Substitutions in a minibinder against the rhodanese domain of human M-phase inducer phosphatase 3

The target was the rhodanese domain of human M-phase inducer phosphatase 3.

Target sequence: LIEKFYVIDCRYPYEYLGGHIQGALNLYSQEELFNFFLKKPIVPLDTQKRIIIVFHCEFSSERGPRMCRCLREEDRSLNQYPALYYPELYILKGGYRDFFPEYMELCE

Starting binder sequence: GKKSKKEKKKDRKKIRRIKKKLKKLKGLKSNQELGEVFDIKAKTMTKEYYEKNGIESDGIYVIDIISDVLAALEQLLAEALAAQ

Co-folded model of the target and the binder:
């Protein structure tokens, strides 16, 4: 069961403001990402519930995957193996370019 | 396997067609409902694919929105037709 679902739009603000997935957070720097997720980690209310974080950029070939890896690397550095604050991370292949034509109604 | 631009366009057309049929069959009234189904099905099928094929992910999964969405929608359509 999913407790919280985050979509992280790793594009620059001008790209985000030109159109983005509804509810997506525009986090395009490592500092912003760490401040949001790791400064005060989000803890599920029930150990069986899941926190899902999906990363993307325009094509999800560079910025999105890099930000996802950065979060995982810092998460591991803050925890004793094998613990992670966010054990389930996703990359949306194709990015906003592939998402928008299929789910325009979920974009704003 | 990477899909060509032509194959992606064909898959997108098929996705639109299936979504239209699902809206008629299930009475889906909002994109939030479809988005919730997409999130669960696509994510589950992506994680399941990694595990089934022995691909090590370290908890980082790739959602191929065209392929995974198409597969999830085809499964939902099949389930809806079987329930009639």
């Amino acid at each position: 069961l999913i407790e919280k679902f985050y979509v992280i739009d790793c594009r620059y603000p001008y790209e985000y403001l030109g159109g983005h997935i509804q509810g997506a957070l525009n986090l395009y720097s490592q500092e912003e990402l760490f401040n949001f997720f790791l400064k005060k980690p989000i803890v599920p209310l029930d150990t069986q519930k899941r926190i899902i974080i999906v990363f993307h950029c325009e094509f999800s070939s560079e910025r999105g995957p890099r930000m996802c890896r950065c979060l995982r690397e810092e998460d591991r550095s803050l925890n004793q193996y094998p613990a992670l604050y966010y054990p389930e991370l996703y990359i949306l292949k194709g990015g906003y370019r592939d998402f928008f034509p299929e789910y325009m109604e979920l974009c704003e | 396997g990477k899909k060509s631009k032509k194959e992606k366009k064909k898959d997108r057309k098929k996705i639109r067609r299936i979504k239209k049929k699902l809206k008629k069959l299930k009475g889906l009234k909002s994109n939030q409902e479809l988005g919730e189904v997409f999130d669960i099905k696509a994510k589950t099928m992506t994680k399941e694919y990694y595990e089934k094929n022995g691909i090590e992910s370290d908890g980082i999964y790739v959602i191929d929105i065209i392929s995974d969405v198409l597969a999830a929608l085809e499964q939902l359509l099949a389930e809806a037709l079987a329930a009639q």

All structures and binding outcomes described here were computed, and none was measured experimentally.

Round 1 introduced V62D into the binder's strand. The starting design, which served as the first baseline, could not be placed reliably on the target, so Val62 had no assignable contacts. The substitution was predicted to be tolerated, but placement remained uncertain and the baseline was kept.

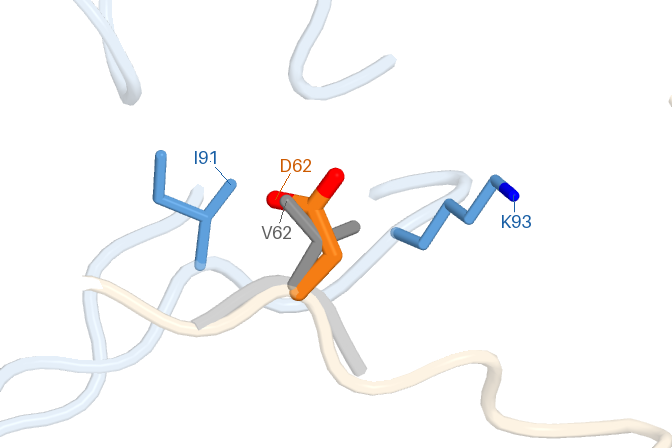
V62D near target Ile91 and Lys93, with the old side chain in gray, the new one in orange and target residues in blue. Only one of the repeated predictions is pictured each time, with dashes for its possible hydrogen bonds; the text goes by what most predictions agree on, which may be fewer bonds.

Round 2 made D58P in a binder loop, where the partners of Asp58 were likewise unknown. The variant ranked lower and was dropped. Proline removes a charge and restricts the backbone, but no dependable contacts were available to explain the result.

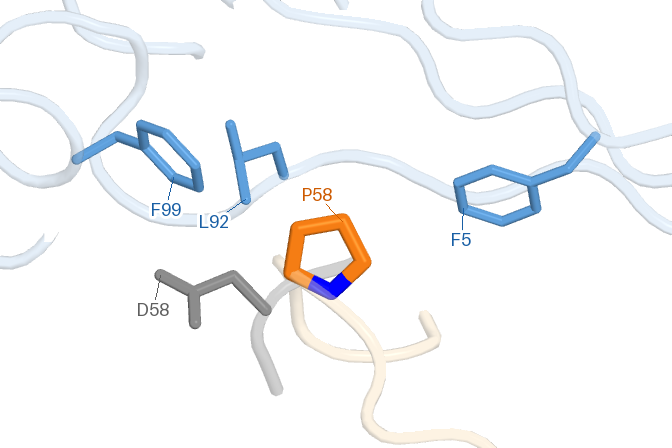
D58P with target Phe5, Leu92 and Phe99, the old binder superimposed on the new pose.

In round 3, I60L moved the branch point of a binder strand residue that had no defined partners. Predicted binding was reduced, and isoleucine stayed. Side-chain shape may have mattered, although neither complex was modelled with confidence.

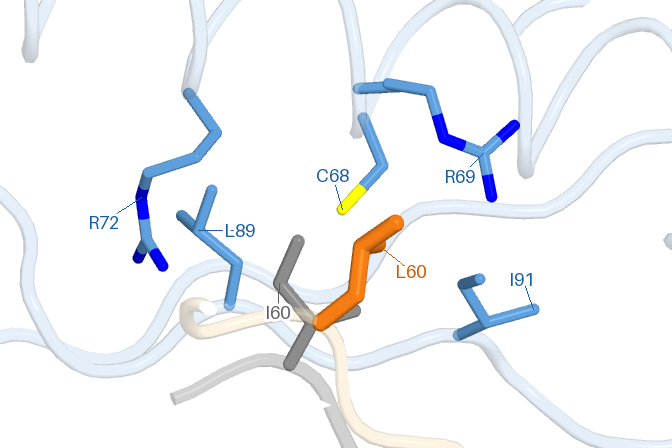
I60L beside target Cys68, Arg72, Leu89 and Ile91.

Round 4 combined K43A in the binder's second helix with I65V in the loop after its strand, again without known prior contacts. The pair came out far ahead in the prediction and became the baseline. In the now well-defined complex, binder Ala43 rested against target Ile52 and Tyr90 and made a backbone hydrogen bond to the latter, while binder Val65 met target Leu92, Asp98 and Phe99. Smaller, uncharged side chains plausibly fitted this largely nonpolar surface better, but neither substitution was tested alone.

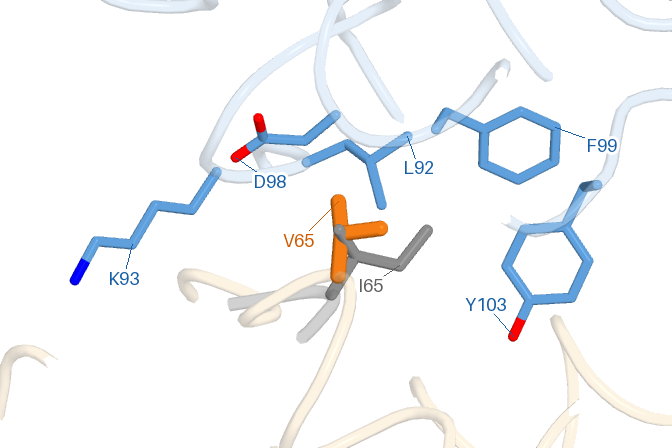
I65V among target Leu92, Asp98, Phe99 and Tyr103.

Round 5 paired I40V with T46M in the second helix. Binder Ile40 had touched target Ile2 and Phe5, whereas binder Thr46 had no consistent partner. The pair was strongly disfavored by the calculation and discarded. The binder's position became uncertain, perhaps because valine weakened a hydrophobic contact, although the added bulk of methionine could also have been responsible.

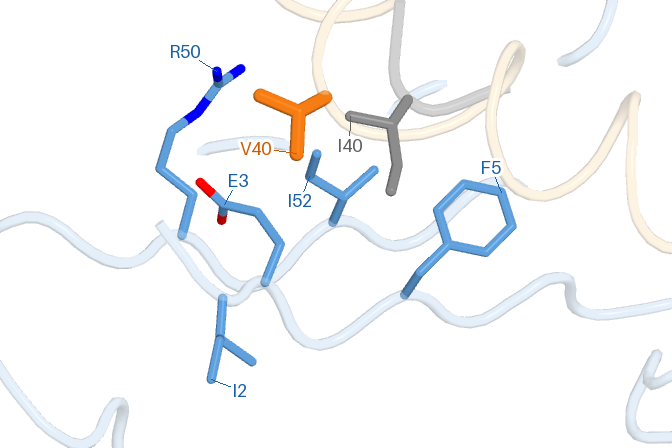
I40V near target Ile2, Phe5 and Ile52.

Round 6 tested K47V. Binder Lys47, in the second helix, had formed a salt bridge with target Glu88 while lying near the similarly charged target Arg50. The variant ranked far lower and was not retained. No reliable complex emerged, suggesting that the salt bridge was worth more than any relief from repulsion.

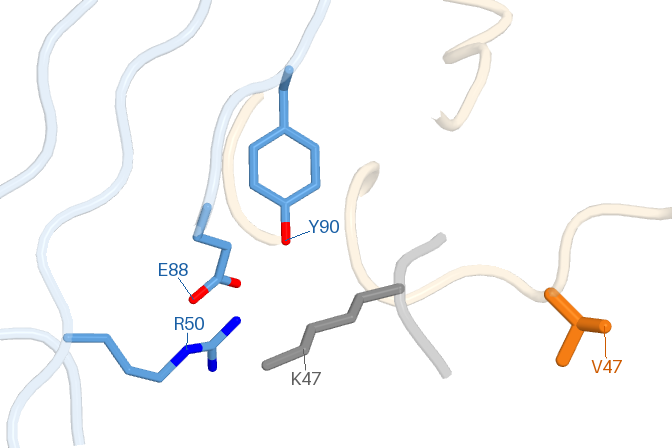
K47V with target Arg50, Glu88 and Tyr90, the variant superimposed on the earlier pose.

In round 7, I63Q altered a binder strand residue that lay against target Tyr90 and Leu92 and shared backbone hydrogen bonds with target Ile91 and Lys93. It was predicted to be severely damaging, so the baseline stood. The binding mode was no longer defined. A polar amide probably made a poor replacement for a branched hydrocarbon that both favors strands and covers nonpolar surface.

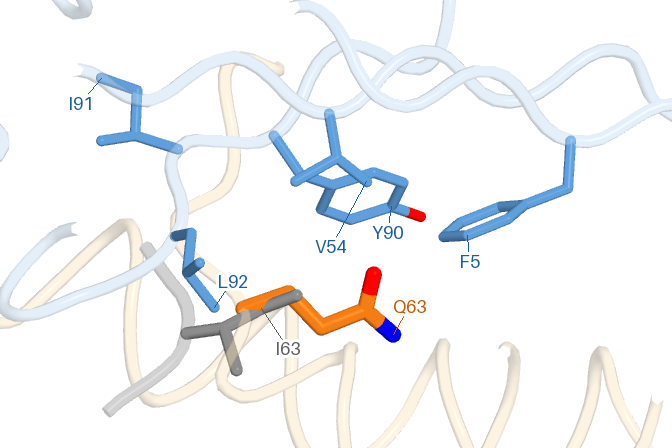
I63Q beside target Tyr90, Ile91 and Leu92.

Round 8 made I60Y in the strand, where binder Ile60 now nestled among target Cys68, Arg72, Leu89 and Ile91. The variant came out far behind in the prediction and was dropped. It could not be positioned confidently. Tyrosine was probably too large, and the earlier leucine result suggested that isoleucine's particular shape or strand preference also counted.

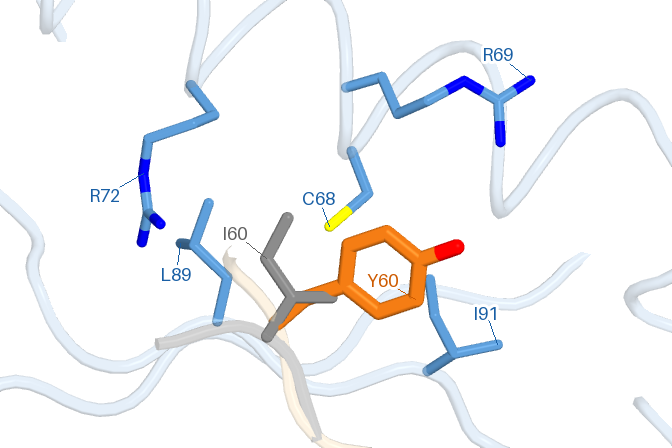
I60Y among target Cys68, Arg72, Leu89 and Ile91.

Round 9 introduced G59M just before the strand. The backbone of binder Gly59 had hydrogen-bonded to target Arg72 and to the backbone of target Leu89. Predicted binding was greatly reduced, and glycine was kept. The variant had no settled placement, possibly because those bonds required a close approach or a backbone conformation that a side chain hindered.

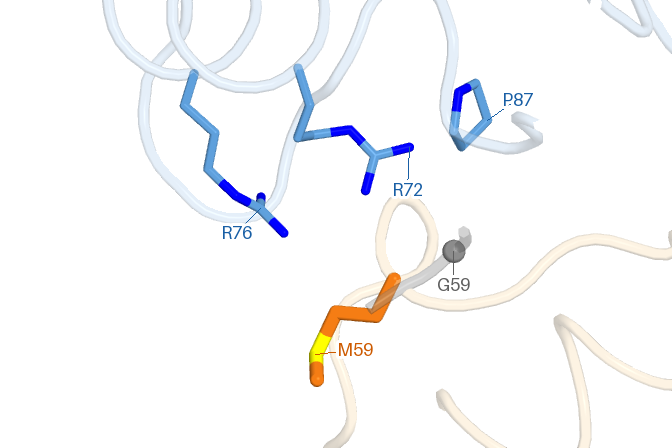
G59M with target Arg72, Arg76 and Pro87, the variant overlaid on the earlier pose.

Round 10 joined K19E in the first helix with F38S in the second. Binder Lys19 had touched target Tyr103, hydrogen-bonded to the target Glu102 backbone and formed a salt bridge with target Glu105. Binder Phe38 had contacted target Tyr103 and Leu106. The pair ranked far lower and was set aside. New contacts could not be assigned. Repulsion between binder Glu19 and the acidic patch was a plausible cause, but the serine's effect was not separated from it.

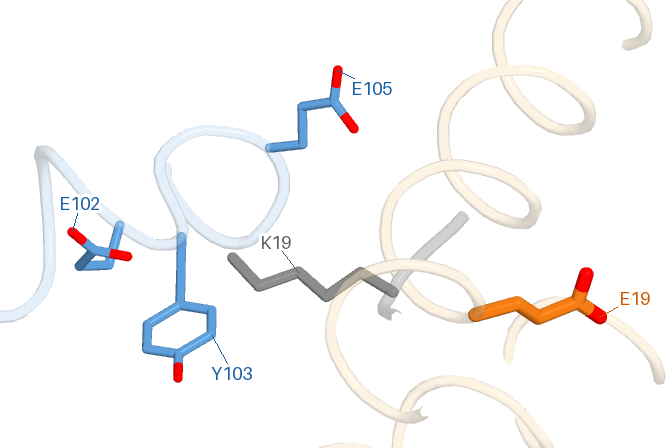
K19E near target Glu102, Tyr103 and Glu105.

Round 11 combined I15W in the first helix with D39F in the second, at positions that had touched target Tyr103 and Phe5, respectively. The pair was favored by the calculation and became the baseline. Binder Trp15 reached target Tyr103 and Leu106, and binder Phe39 contacted target Phe5, Val7, Ile21, Leu92 and Phe99. Nearby, binder Glu36 gained contact with target Phe5, while binder Lys19 lost its contacts with target Glu102 and Tyr103. An aromatic ring likely suited the hydrophobic cluster better than a carboxylate, though this round alone could not apportion the gain.

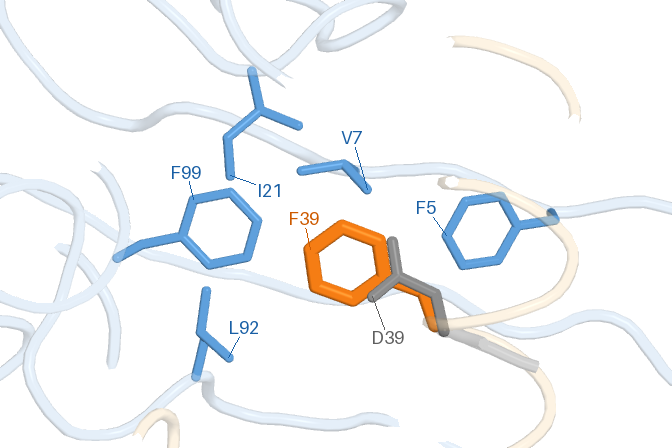
D39F among target Phe5, Val7, Ile21, Leu92 and Phe99.

In round 12, W15T replaced the binder ring lying against target Tyr103 and Leu106. Predicted binding was essentially unchanged, and tryptophan remained in the baseline. Threonine kept only the contact with target Tyr103, which binder Lys19 also regained. A large ring thus appeared dispensable here, pointing to D39F as the likelier source of the preceding gain.

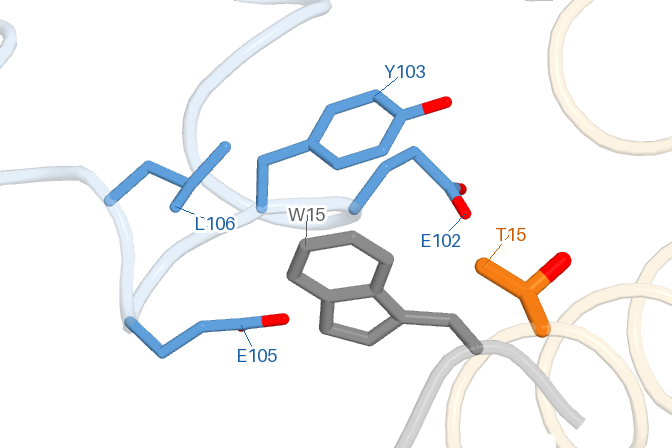
W15T beside target Tyr103, Glu105 and Leu106.

Round 13 tested D11R in the first helix, where binder Asp11 had made no persistent contact. It was predicted to be advantageous and was carried forward. Binder Arg11 formed a salt bridge with target Glu102, binder Arg12 shifted its own salt bridge from that residue to target Glu105, and binder Lys8 reached target Pro101. The charge reversal probably improved complementarity with this acidic stretch.

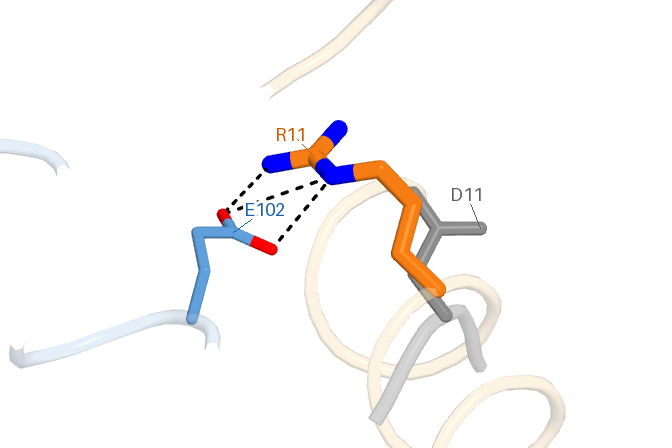
D11R near target Glu102.

Round 14 made V69M in the third helix, where binder Val69 had touched target Tyr103. The variant ranked higher and became the baseline. Methionine had the same partner, while binder Phe38 lost a contact with target Phe99. These contacts did not explain the gain, although methionine's flexibility or greater helix preference may have helped.

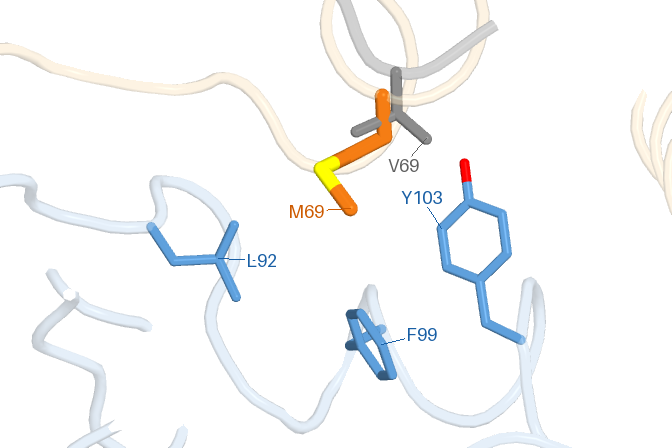
V69M with target Leu92, Phe99 and Tyr103.

In round 15, F38A removed a ring in the binder's second helix that had contacted target Tyr103 and Leu106. Predicted binding was improved, and the substitution was adopted. Alanine had no lasting target contact, but binder Leu70 gained a backbone hydrogen bond to target Tyr103. Removing bulk may have let neighboring groups settle. The result also made loss of the ring a less likely explanation for round 10, although the replacement and background differed.

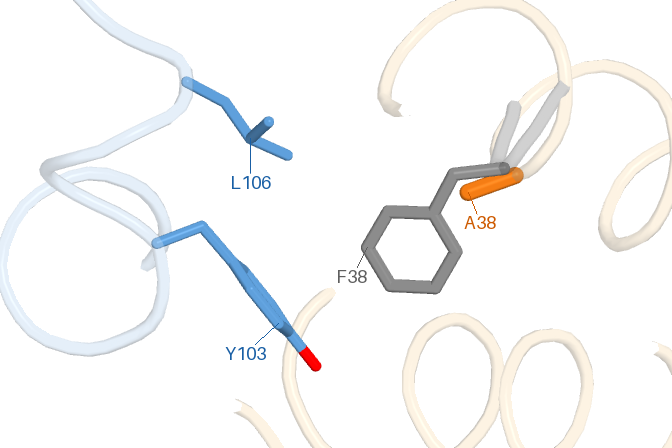
F38A beside target Tyr103 and Leu106.

Round 16 introduced F39S at the binder residue surrounded by target Phe5, Val7, Ile21, Leu92 and Phe99. It came out behind in the prediction and was not kept. Serine reached only target Phe5, and a new salt bridge between binder Arg16 and target Glu105 evidently did not compensate. This supported a need for nonpolar bulk at position 39.

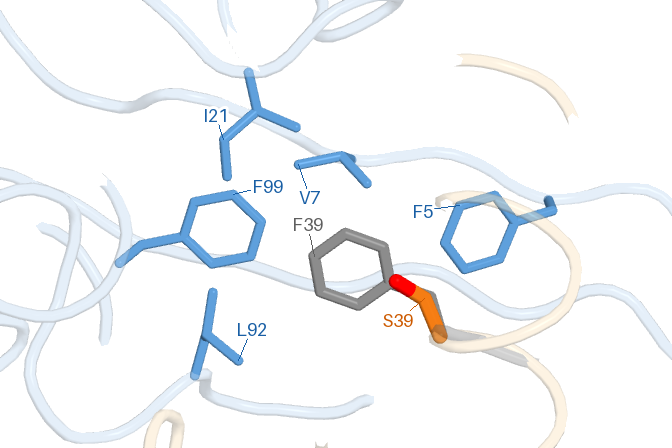
F39S among target Phe5, Val7, Ile21, Leu92 and Phe99.

Round 17 tested N31S in the second helix. Binder Asn31 had touched target Glu105 and hydrogen-bonded to its backbone. The substitution was predicted to be tolerated, leaving the baseline as it was. Serine preserved that hydrogen bond and added one to target Gln22, so either small polar residue seemed adequate.

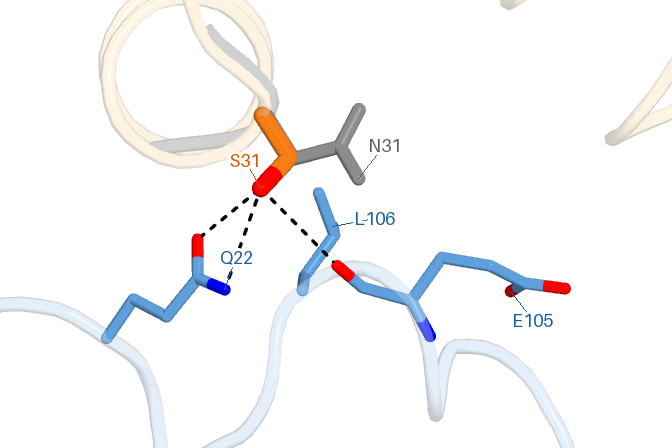
N31S near target Gln22, Glu105 and Leu106.

Round 18 paired F39Y with L70K. Binder Phe39 had occupied the hydrophobic cluster around target Phe5, and binder Leu70, in the third helix, had made a backbone hydrogen bond to target Tyr103. The pair was predicted to be highly damaging and was discarded. Binder Tyr39 exchanged target Leu92 for Leu106, binder Lys70 only grazed target Tyr103, and binder Lys8 and Arg12 lost the contacts gained in round 13. Binder Lys19 and Val65 picked up polar contacts with target Glu105 and Tyr103, respectively. A buried hydroxyl, the new charge or both could have caused the decline.

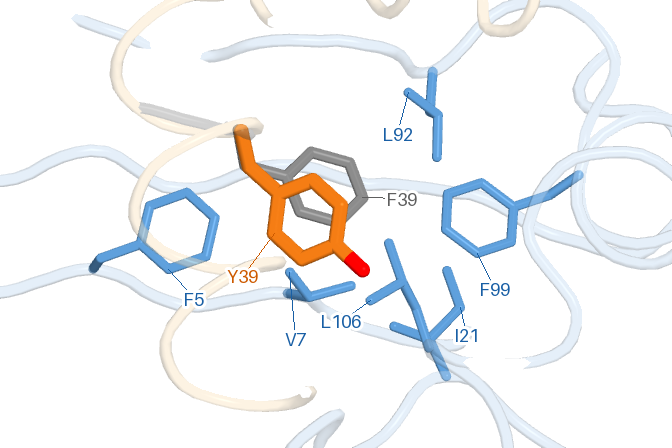
F39Y with target Phe5, Val7, Ile21, Leu92, Phe99 and Leu106.

Round 19 made D64Q in the strand, where binder Asp64 had only brushed target Lys93. The variant ranked about level with the baseline, which was retained. Binder Gln64 and Val65 both lay against target Lys93, and binder Ile66 gained a backbone hydrogen bond to target Tyr103. The added contacts brought no evident benefit.

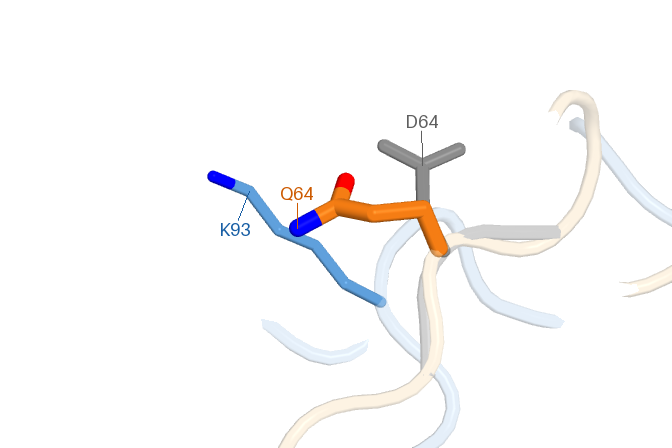
D64Q beside target Lys93.

The best design overall was the baseline set in round 15. It carried D11R, I15W, F38A, D39F, K43A, I65V and V69M, ranked far higher than the start and had a confidently predicted interface.

Final binder sequence: GKKSKKEKKKRRKKWRRIKKKLKKLKGLKSNQELGEVAFIKAATMTKEYYEKNGIESDGIYVIDVISDMLAALEQLLAEALAAQ

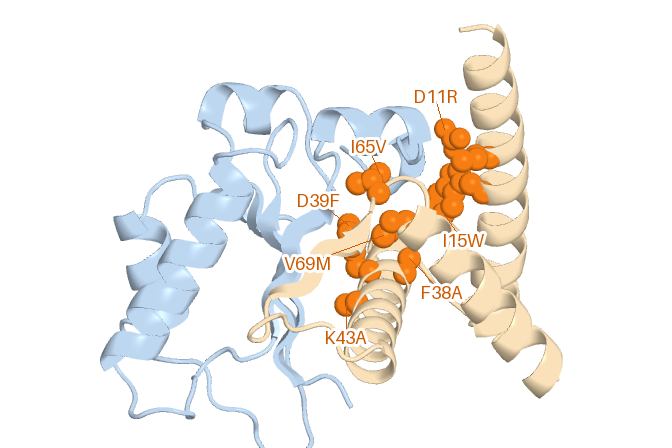
The final complex, with the target in pale blue, the binder in pale orange and side chains that differ from the start as orange spheres.

Overall, the predictions favored a binder strand paired with the target backbone from Leu89 to Lys93, with glycine at binder position 59 and isoleucine at 60 and 63. They also favored nonpolar cover for the surface around target Phe5, Tyr90, Leu92 and Phe99, supplied by binder Phe39 and the compact, jointly introduced Ala43 and Val65, probably with help from binder Ile40. Positive side chains were preferred at binder positions 11 and 47, opposite target Glu102 and Glu88. Near target Tyr103, methionine was preferred at binder position 69 and alanine at 38, while positions 15, 31 and 64 accepted the alternatives tried.

The calculations disfavored a bulky side chain at binder position 59, leucine or tyrosine at 60, polar replacements at 39 or 63, valine at 47 and, in the starting background, proline at 58. On the weaker evidence of paired substitutions, they also argued against an acidic residue at binder position 19, valine at 40 combined with methionine at 46, and tyrosine at 39 combined with lysine at 70.